The target was the energy transducer TonB from Prevotellaceae, possibly a single domain of the protein. Its binding site combined a set of strands with neighboring loops and helical segments, presenting hydrophobic side chains, charged groups and exposed backbone. All structures and binding outcomes described here were computed, and none was measured.

Target sequence: MSERLYKRKLDENAFSEKIEEENVNGKEINKEEDVFDVVEEMPLFPEGISALFEYVSKSIQYPEAAKMKEVQGRVIVTFIVEKDGSISNAKVVKSVEPSLDEEALRVVSTMPKWVPGKQCGEPVRVKYTLPVTFRL

Starting design, a helical minibinder of 72 residues: QEFEFPFPFTDEEENIALMLYYQYLSDSKRNGRPPTEEELRKLAENYAKQSDDPEKMLKLLLDFIERILKEQ

Folding the sequences together gives this model.
Amino acid sequence: MSERLYKRKLDENAFSEKIEEENVNGKEINKEEDVFDVVEEMPLFPEGISALFEYVSKSIQYPEAAKMKEVQGRVIVTFIVEKDGSISNAKVVKSVEPSLDEEALRVVSTMPKWVPGKQCGEPVRVKYTLPVTFRL
Amino acid sequence: QEFEFPFPFTDEEENIALMLYYQYLSDSKRNGRPPTEEELRKLAENYAKQSDDPEKMLKLLLDFIERILKEQ
């Protein structure tokens, strides 16, 4: 239901119009720069996707309460890979359980710098979506 | 909605397919429309070349995209 009402509003103020006048108009002053989802070159975790998931797996500190209750699942997190490769604005978009959600956010916050995404040869901010799997 | 993955997907293949799916949802929400087939194909190519077996991964992701587009 809510998906059918997917609004162009997100698009309209962040993307279409602003690009038209452009790039320089206001956004740079406020740090509220355009964020992309799909670009010509997606951000790259150092050494690739296998290294990314290995990092996540080794970094997880399974919350004790969740382990005792045998709560498992896949938390979906988004974050922004900035133009310098740093990570910002990490958020849970599909929850499993509060303690697991918190741990997923912690793991994401500890990642090294990525190779930033690029559009037309220029580094850009890219919103990245990452599954974090909790399995016992 | 849970995805039923073709058997047998490895953990890496499942993770990358899920990354593609949720990136698709995020893009759709931001733009108020689903990504074009070309945009999805380019995304799959990007993820595949970051994987250990790009050719196999790309074929898998393209099949997965076809399923996503049918479900629209």

Each trial mutated the working design, meaning the best binder up to that point, and was compared with it. Mutations were carried forward only where stated.

Trial 1 combined Leu43Ile, in helix 2, with Asp52Ser, in a loop. Leu43 had rested against target Val38 and Met42, and Asp52 had hydrogen-bonded to target Ser50. The pair was predicted to be very harmful. Ile43 kept only the Val38 contact, Ser52 hardly reached Ser50, and the binder shifted, costing its Gln23 hydrogen bonds to target Lys127 and Thr129. Reduced reach at either position may have been responsible.

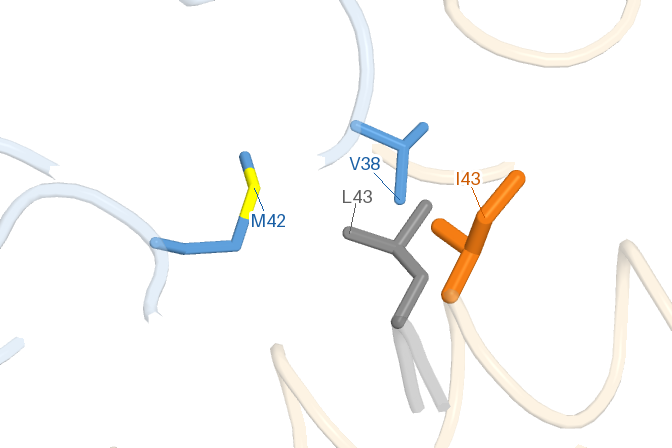
Leu43Ile is shown with the old side chain in gray, the new one in orange, and target Val38 and Met42 in blue. Here and below, any dashes link polar atoms that lie close in one sampled model; the discussion ignores those that don't recur across predictions.

Trial 2 made Arg30Trp in helix 1, where arginine had touched target Val35, formed a salt bridge with Asp37 and lain near Lys127. Predicted affinity was lower. Tryptophan only grazed Asp37, and in the shifted complex binder Ser26 and Asp27 also lost contact with it. A neutral ring probably could not replace the charge pairing.

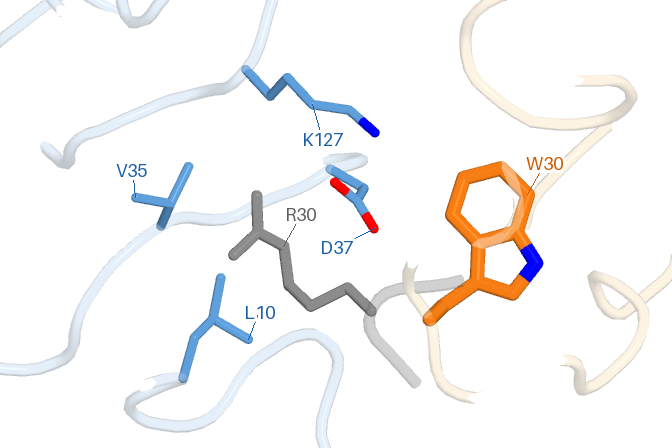
Arg30Trp is shown with target Leu10, Val35, Asp37 and Lys127.

Trial 3 introduced Tyr47Trp in helix 2, at a residue lying against target Met42, Ile49 and Tyr128. The mutation was predicted to be harmless. Tryptophan retained these partners and added a hydrogen bond to Tyr128, while binder Gln23 lost one to target Thr129. Either aromatic ring appeared to suit this hydrophobic patch.

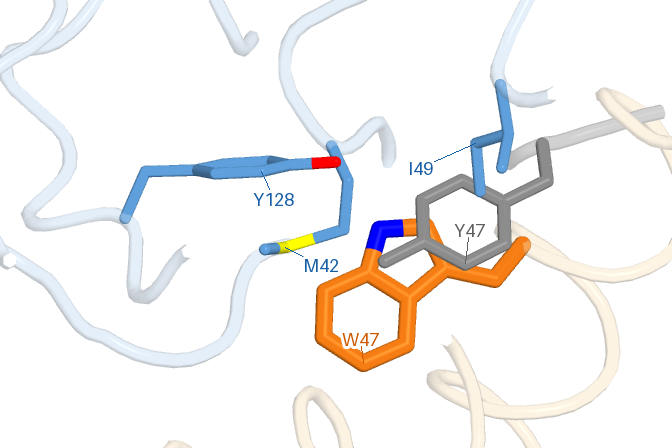
Tyr47Trp is shown with target Met42, Ile49 and Tyr128.

Trial 4 tested Ser26Val in helix 1, replacing a hydroxyl that had hydrogen-bonded to target Asp37 and Lys127. The change was computed to be favorable and entered the working design. Valine lightly touched target Ile76, Thr78, Val93, Lys127 and Thr129. Binder Asp27 gained a salt bridge to Lys127 and binder Asn31 a hydrogen bond to Asp37, although binder Gln23 lost its bonds to the strand backbone. A small nonpolar group may have suited this strand surface better than a hydroxyl.

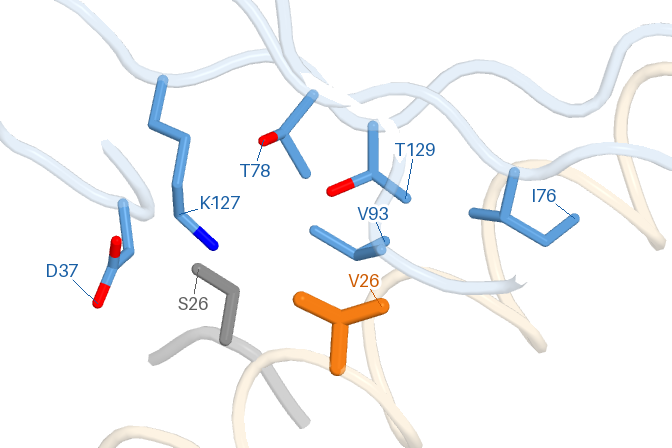
Ser26Val is shown with target Asp37, Ile76, Thr78, Val93, Lys127 and Thr129.

In trial 5, Leu18Trp enlarged a helix 1 residue that had leaned on target Arg74. Predicted affinity was essentially unchanged. Tryptophan kept that contact and reached target Pro131, but the binder moved and its Glu12 lost a hydrogen bond to target Ser50. These effects may have offset each other.

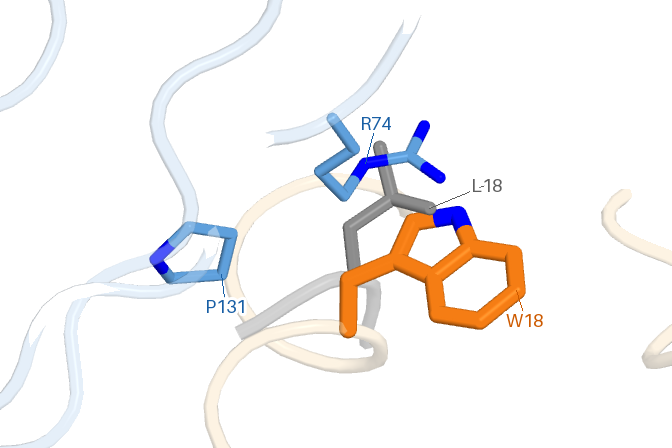
Leu18Trp is shown with target Arg74 and Pro131.

Trial 6 paired Lys42Ala with Gln50Arg in helix 2. Lys42 had touched target Val38, while Gln50 had contacted target Leu44 and Ile49 and hydrogen-bonded to the backbone of Met42, Pro43 and Ile49. The result was a large predicted loss. The binder could not be placed reliably, so no new contacts were available to explain the loss or assign it to either mutation.

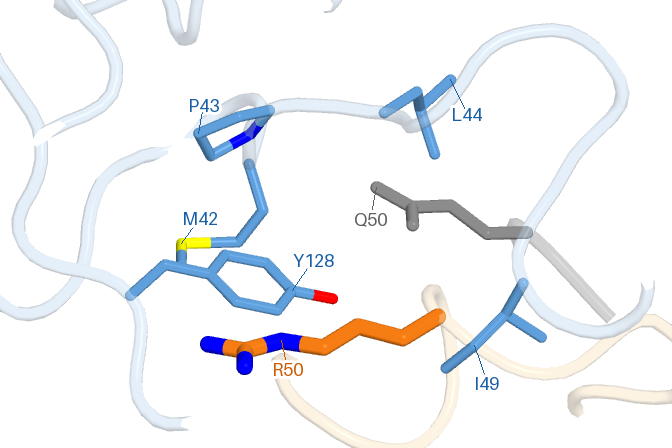
Gln50Arg is shown with target Met42, Pro43, Leu44, Ile49 and Tyr128.

Trial 7 made Tyr47Lys, replacing the ring that had covered target Met42, Ile49 and Tyr128. This was computed to be strongly unfavorable, and no dependable bound arrangement emerged. Since tryptophan had been tolerated, the patch probably needed a broad hydrophobic surface and was a poor environment for a flexible, charged chain.

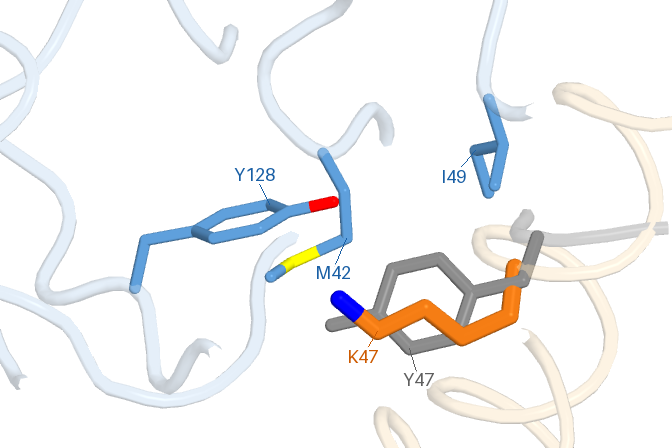
Tyr47Lys is shown superimposed on the earlier design's pose, with target Met42, Ile49 and Tyr128.

Trial 8 combined Tyr22Phe in helix 1 with Leu43Trp. Tyr22 had contacted target Ile76 and Lys94, and Leu43 target Val38 and Met42. Predicted affinity was much lower. In the displaced binder, Phe22 met target Ile76, Thr129 and Pro131, whereas Trp43 found no stable partner. Together with trial 1, this suggested that leucine's shape mattered at position 43, although neither trial isolated it.

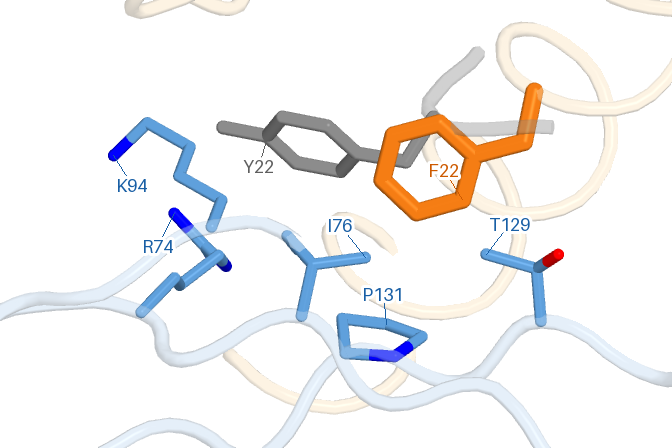
Tyr22Phe is shown with target Arg74, Ile76, Lys94, Thr129 and Pro131.

Trial 9 introduced Gln50Trp at the glutamine that had bonded to the target backbone and touched target Leu44 and Ile49. It was computed to be neutral. The binder shifted, and tryptophan retained only the Leu44 contact. The glutamine's hydrogen bonds thus seemed dispensable, perhaps because burial of the large ring compensated.

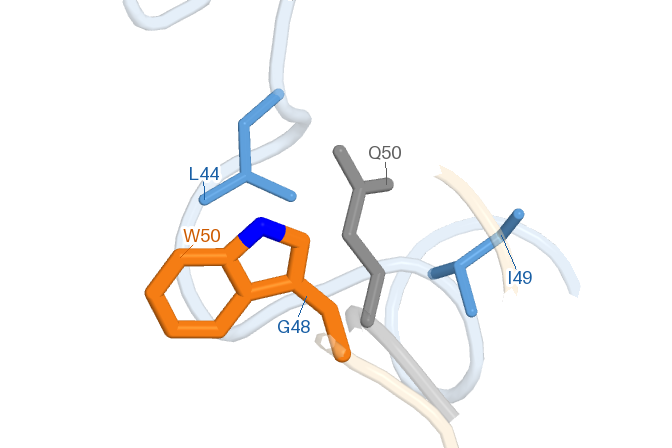
Gln50Trp is shown with target Leu44, Gly48 and Ile49, the old binder superimposed on the new pose.

Trial 10 tested Glu71Asn in helix 3, where glutamate had made no persistent contact with the target. There was no appreciable predicted gain or loss. Asparagine made no such contact either, consistent with a position outside the interface.

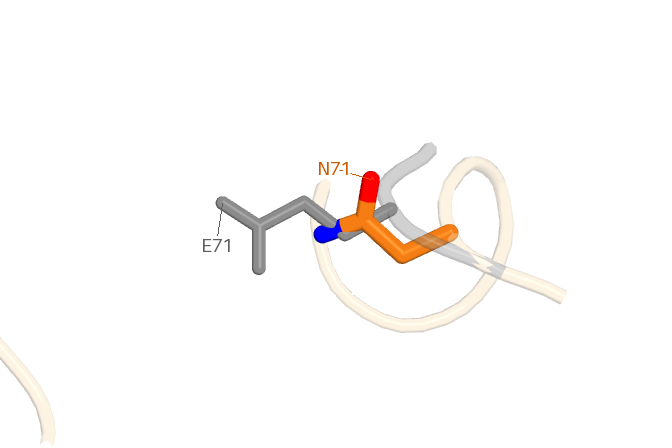
Glu71Asn is shown with no target residue near enough to draw.

Trial 11 joined Glu2Tyr, in the N-terminal loop, with Glu12Tyr, in helix 1. Glu2 had formed a salt bridge with target Lys94, and Glu12 a hydrogen bond with target Ser50. The pair was predicted to be harmless. Tyr2 had no regular partner, while Tyr12 lay against target Ser50 and Phe53. New aromatic packing may have balanced the lost polar interactions.

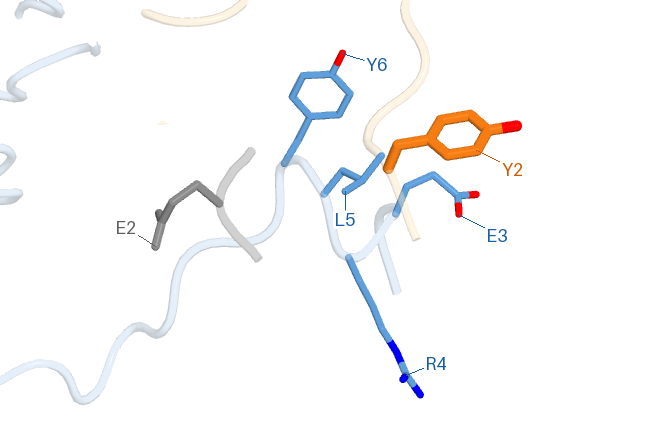
Glu2Tyr is shown with target Glu3, Arg4, Leu5 and Tyr6, the old binder superimposed on the new pose.

In trial 12, Ile16Trp replaced a helix 1 side chain that had rested on target Ile49. A large predicted loss followed. Tryptophan touched target Phe53 as well as Ile49, but the binder moved, breaking the links from its Asp27 to target Lys127 and from its Asn31 to target Asp37. The ring was probably too bulky to fit without disturbing the rest of the helix's contacts.

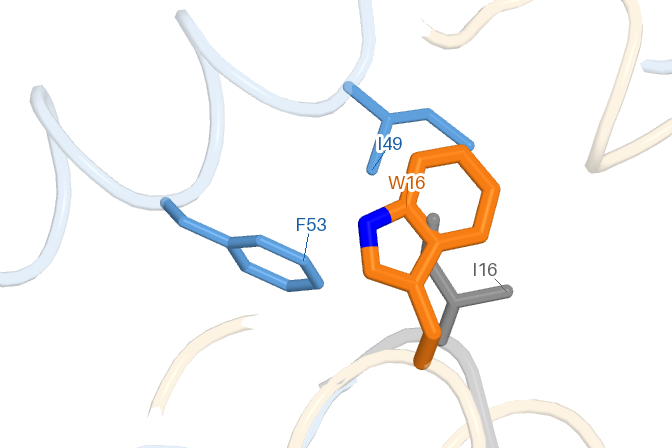
Ile16Trp is shown with target Ile49 and Phe53, the old binder superimposed on the new pose.

Trial 13 combined Asp27Ala in helix 1 with Lys42Ile. Asp27 had paired with target Lys127 but also pressed against the like-charged target Asp37, and Lys42 had touched target Val38. The pair was predicted to be helpful, and both mutations joined Ser26Val in the working design. Ala27 still met Asp37, Ile42 still met Val38, and binder Gln23 regained hydrogen bonds to target Lys127 and Thr129. Relief of charge repulsion, a more hydrophobic partner for Val38, or both could have accounted for the result.

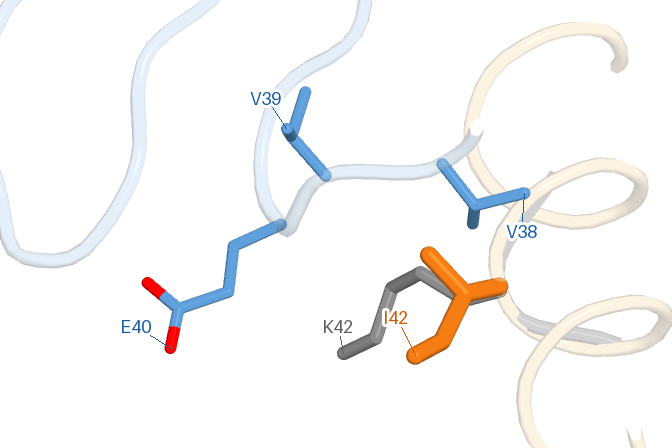
Lys42Ile is shown with target Val38, Val39 and Glu40, the old binder superimposed on the new pose.

Trial 14 paired Asn15Met in helix 1 with Asn46Leu in helix 2. Asn15 had touched target Phe53, while Asn46 had contacted target Glu41 and Met42 and hydrogen-bonded to the backbone of Glu40 and Met42. The combination was computed to be unfavorable. In a shifted complex, Met15 reached target Leu52, Phe53 and Pro131, but Leu46 merely lay against Met42. Losing the backbone bonds may have outweighed the added packing.

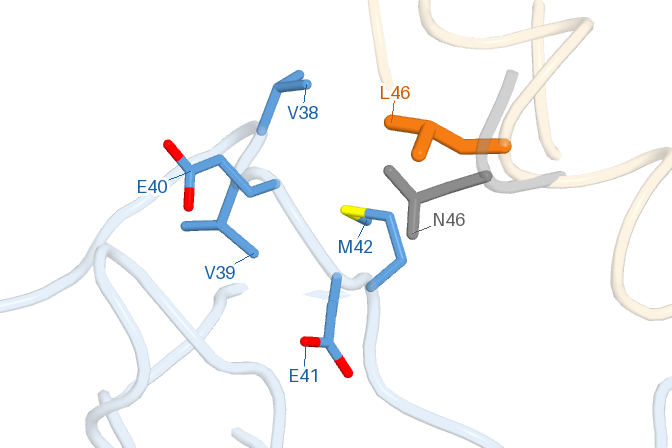
Asn46Leu is shown with target Val38, Val39, Glu40, Glu41 and Met42.

Trial 15 made Lys70Ala at a helix 3 position with no lasting target contact. Predicted affinity stayed about the same. Alanine likewise remained clear of the target, so the lysine's charge had probably contributed little to the interface.

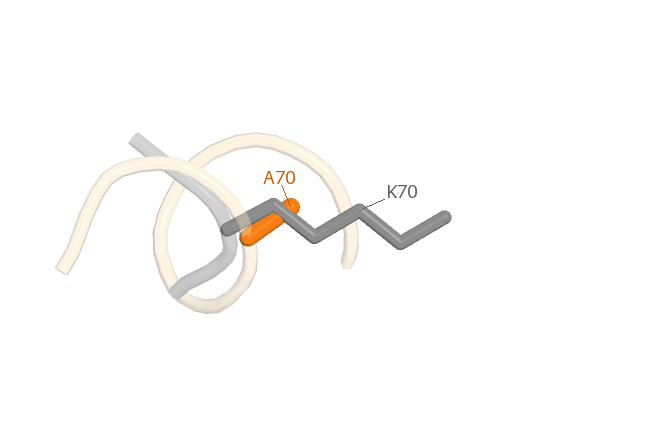
Lys70Ala is shown with no target residue near enough to draw.

Trial 16 combined Tyr21Phe in helix 1 with Glu71Gln. Tyr21 had touched target Leu10, whereas Glu71 had lacked a stable partner. The pair was computed to be neutral. Neither new residue engaged the target consistently, suggesting that the Leu10 contact was peripheral.

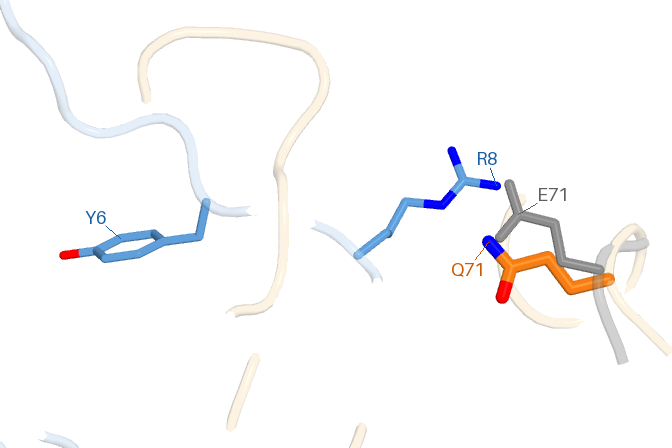
Glu71Gln is shown with target Tyr6 and Arg8.

Trial 17 tested Gln23Leu in helix 1 with Gln50Val. Gln23 had hydrogen-bonded to the backbone of target Asp37, Lys127 and Thr129 and to the Thr129 side chain, and Gln50 to the backbone of target Met42, Pro43 and Ile49. The pair was predicted to be harmful. These bonds disappeared, leaving Leu23 with only glancing contacts and Val50 against target Leu44 and Ile49. Because Gln50Trp had shed its bonds without penalty, Gln23Leu seemed the likelier cause, although valine was not tested alone.

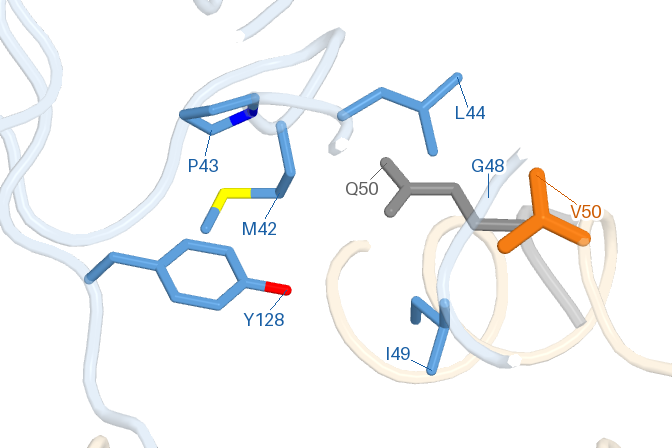
Gln50Val is shown with target Met42, Pro43, Leu44, Gly48, Ile49 and Tyr128.

Trial 18 introduced Asn46Val alone, at the asparagine bonded to the backbone of target Glu40 and Met42. Predicted affinity was lower. Valine kept only a packing contact with Met42, and binder Gln50 lost its bond to target Pro43. As with leucine in trial 14, the likely reason was that a nonpolar side chain could not satisfy the loop's exposed backbone groups.

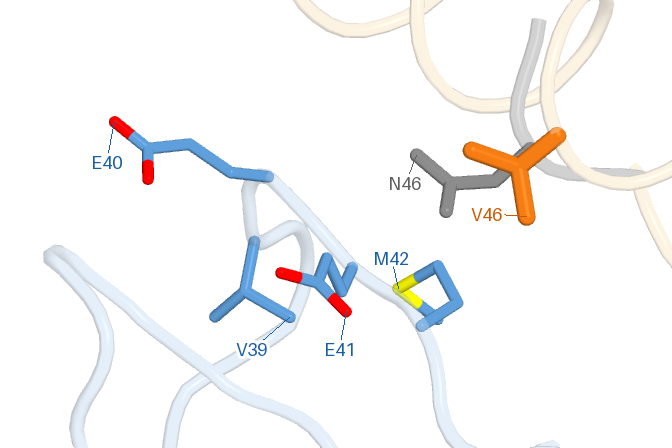
Asn46Val is shown with target Val39, Glu40, Glu41 and Met42.

Trial 19 applied Glu71Asn to the updated working design, in which Glu71 still had no regular target partner. The mutation was again predicted to be harmless. Asparagine formed no lasting contact, presumably because this end of helix 3 lay outside the site.

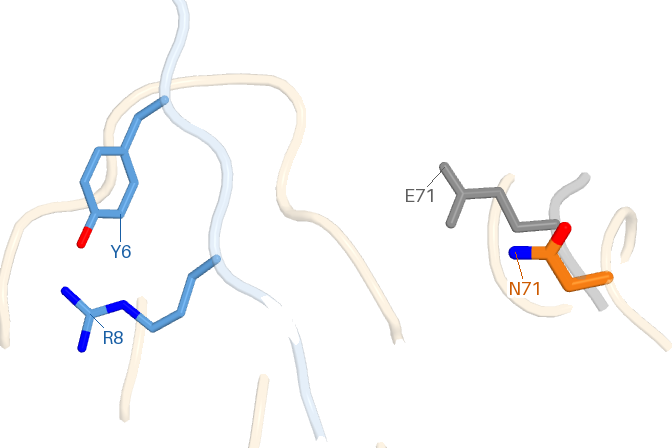
Glu71Asn is shown with target Tyr6 and Arg8.

The best design overall was that of trial 13, carrying Ser26Val, Asp27Ala and Lys42Ile. Its interface was modelled with confidence, and its predicted affinity was much higher than that of the starting design.

Final sequence: QEFEFPFPFTDEEENIALMLYYQYLVASKRNGRPPTEEELRILAENYAKQSDDPEKMLKLLLDFIERILKEQ

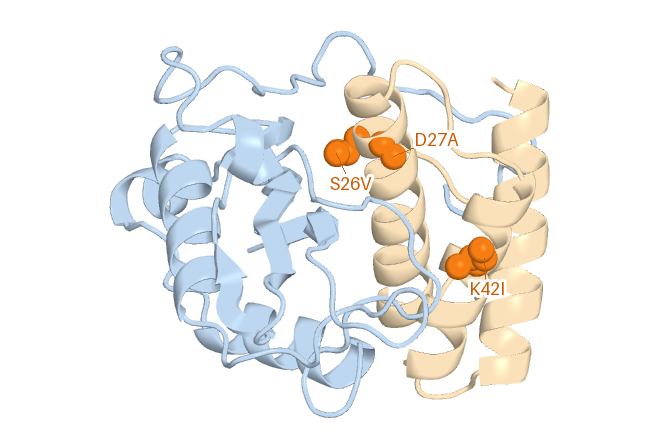
The final complex is shown with the target in pale blue, the binder in pale orange and the side chains that differ from the start as orange spheres.

Overall, the predictions favored an interface carried by binder helices 1 and 2, with closely fitted hydrophobic side chains. Binder Ile16, Met19 and an aromatic residue at position 47 covered the patch around target Ile49, Phe53 and Tyr128. Binder Ile42 and Leu43 met the target loop bearing Val38 and Met42, and the small, nonpolar binder Val26 lay against target Phe15, Thr78 and Lys127.

Where the target exposed its backbone, the predictions favored side-chain amides, most clearly binder Asn46 and probably Gln23. Near target Asp37, they favored arginine at binder position 30 and, in a paired change, alanine over aspartate at 27. They argued against tryptophan at binder positions 16 and 30, lysine at 47, nonpolar residues at 46 and, less certainly, replacing Gln23 or Leu43, while mutations at 70 and 71 offered no computed benefit.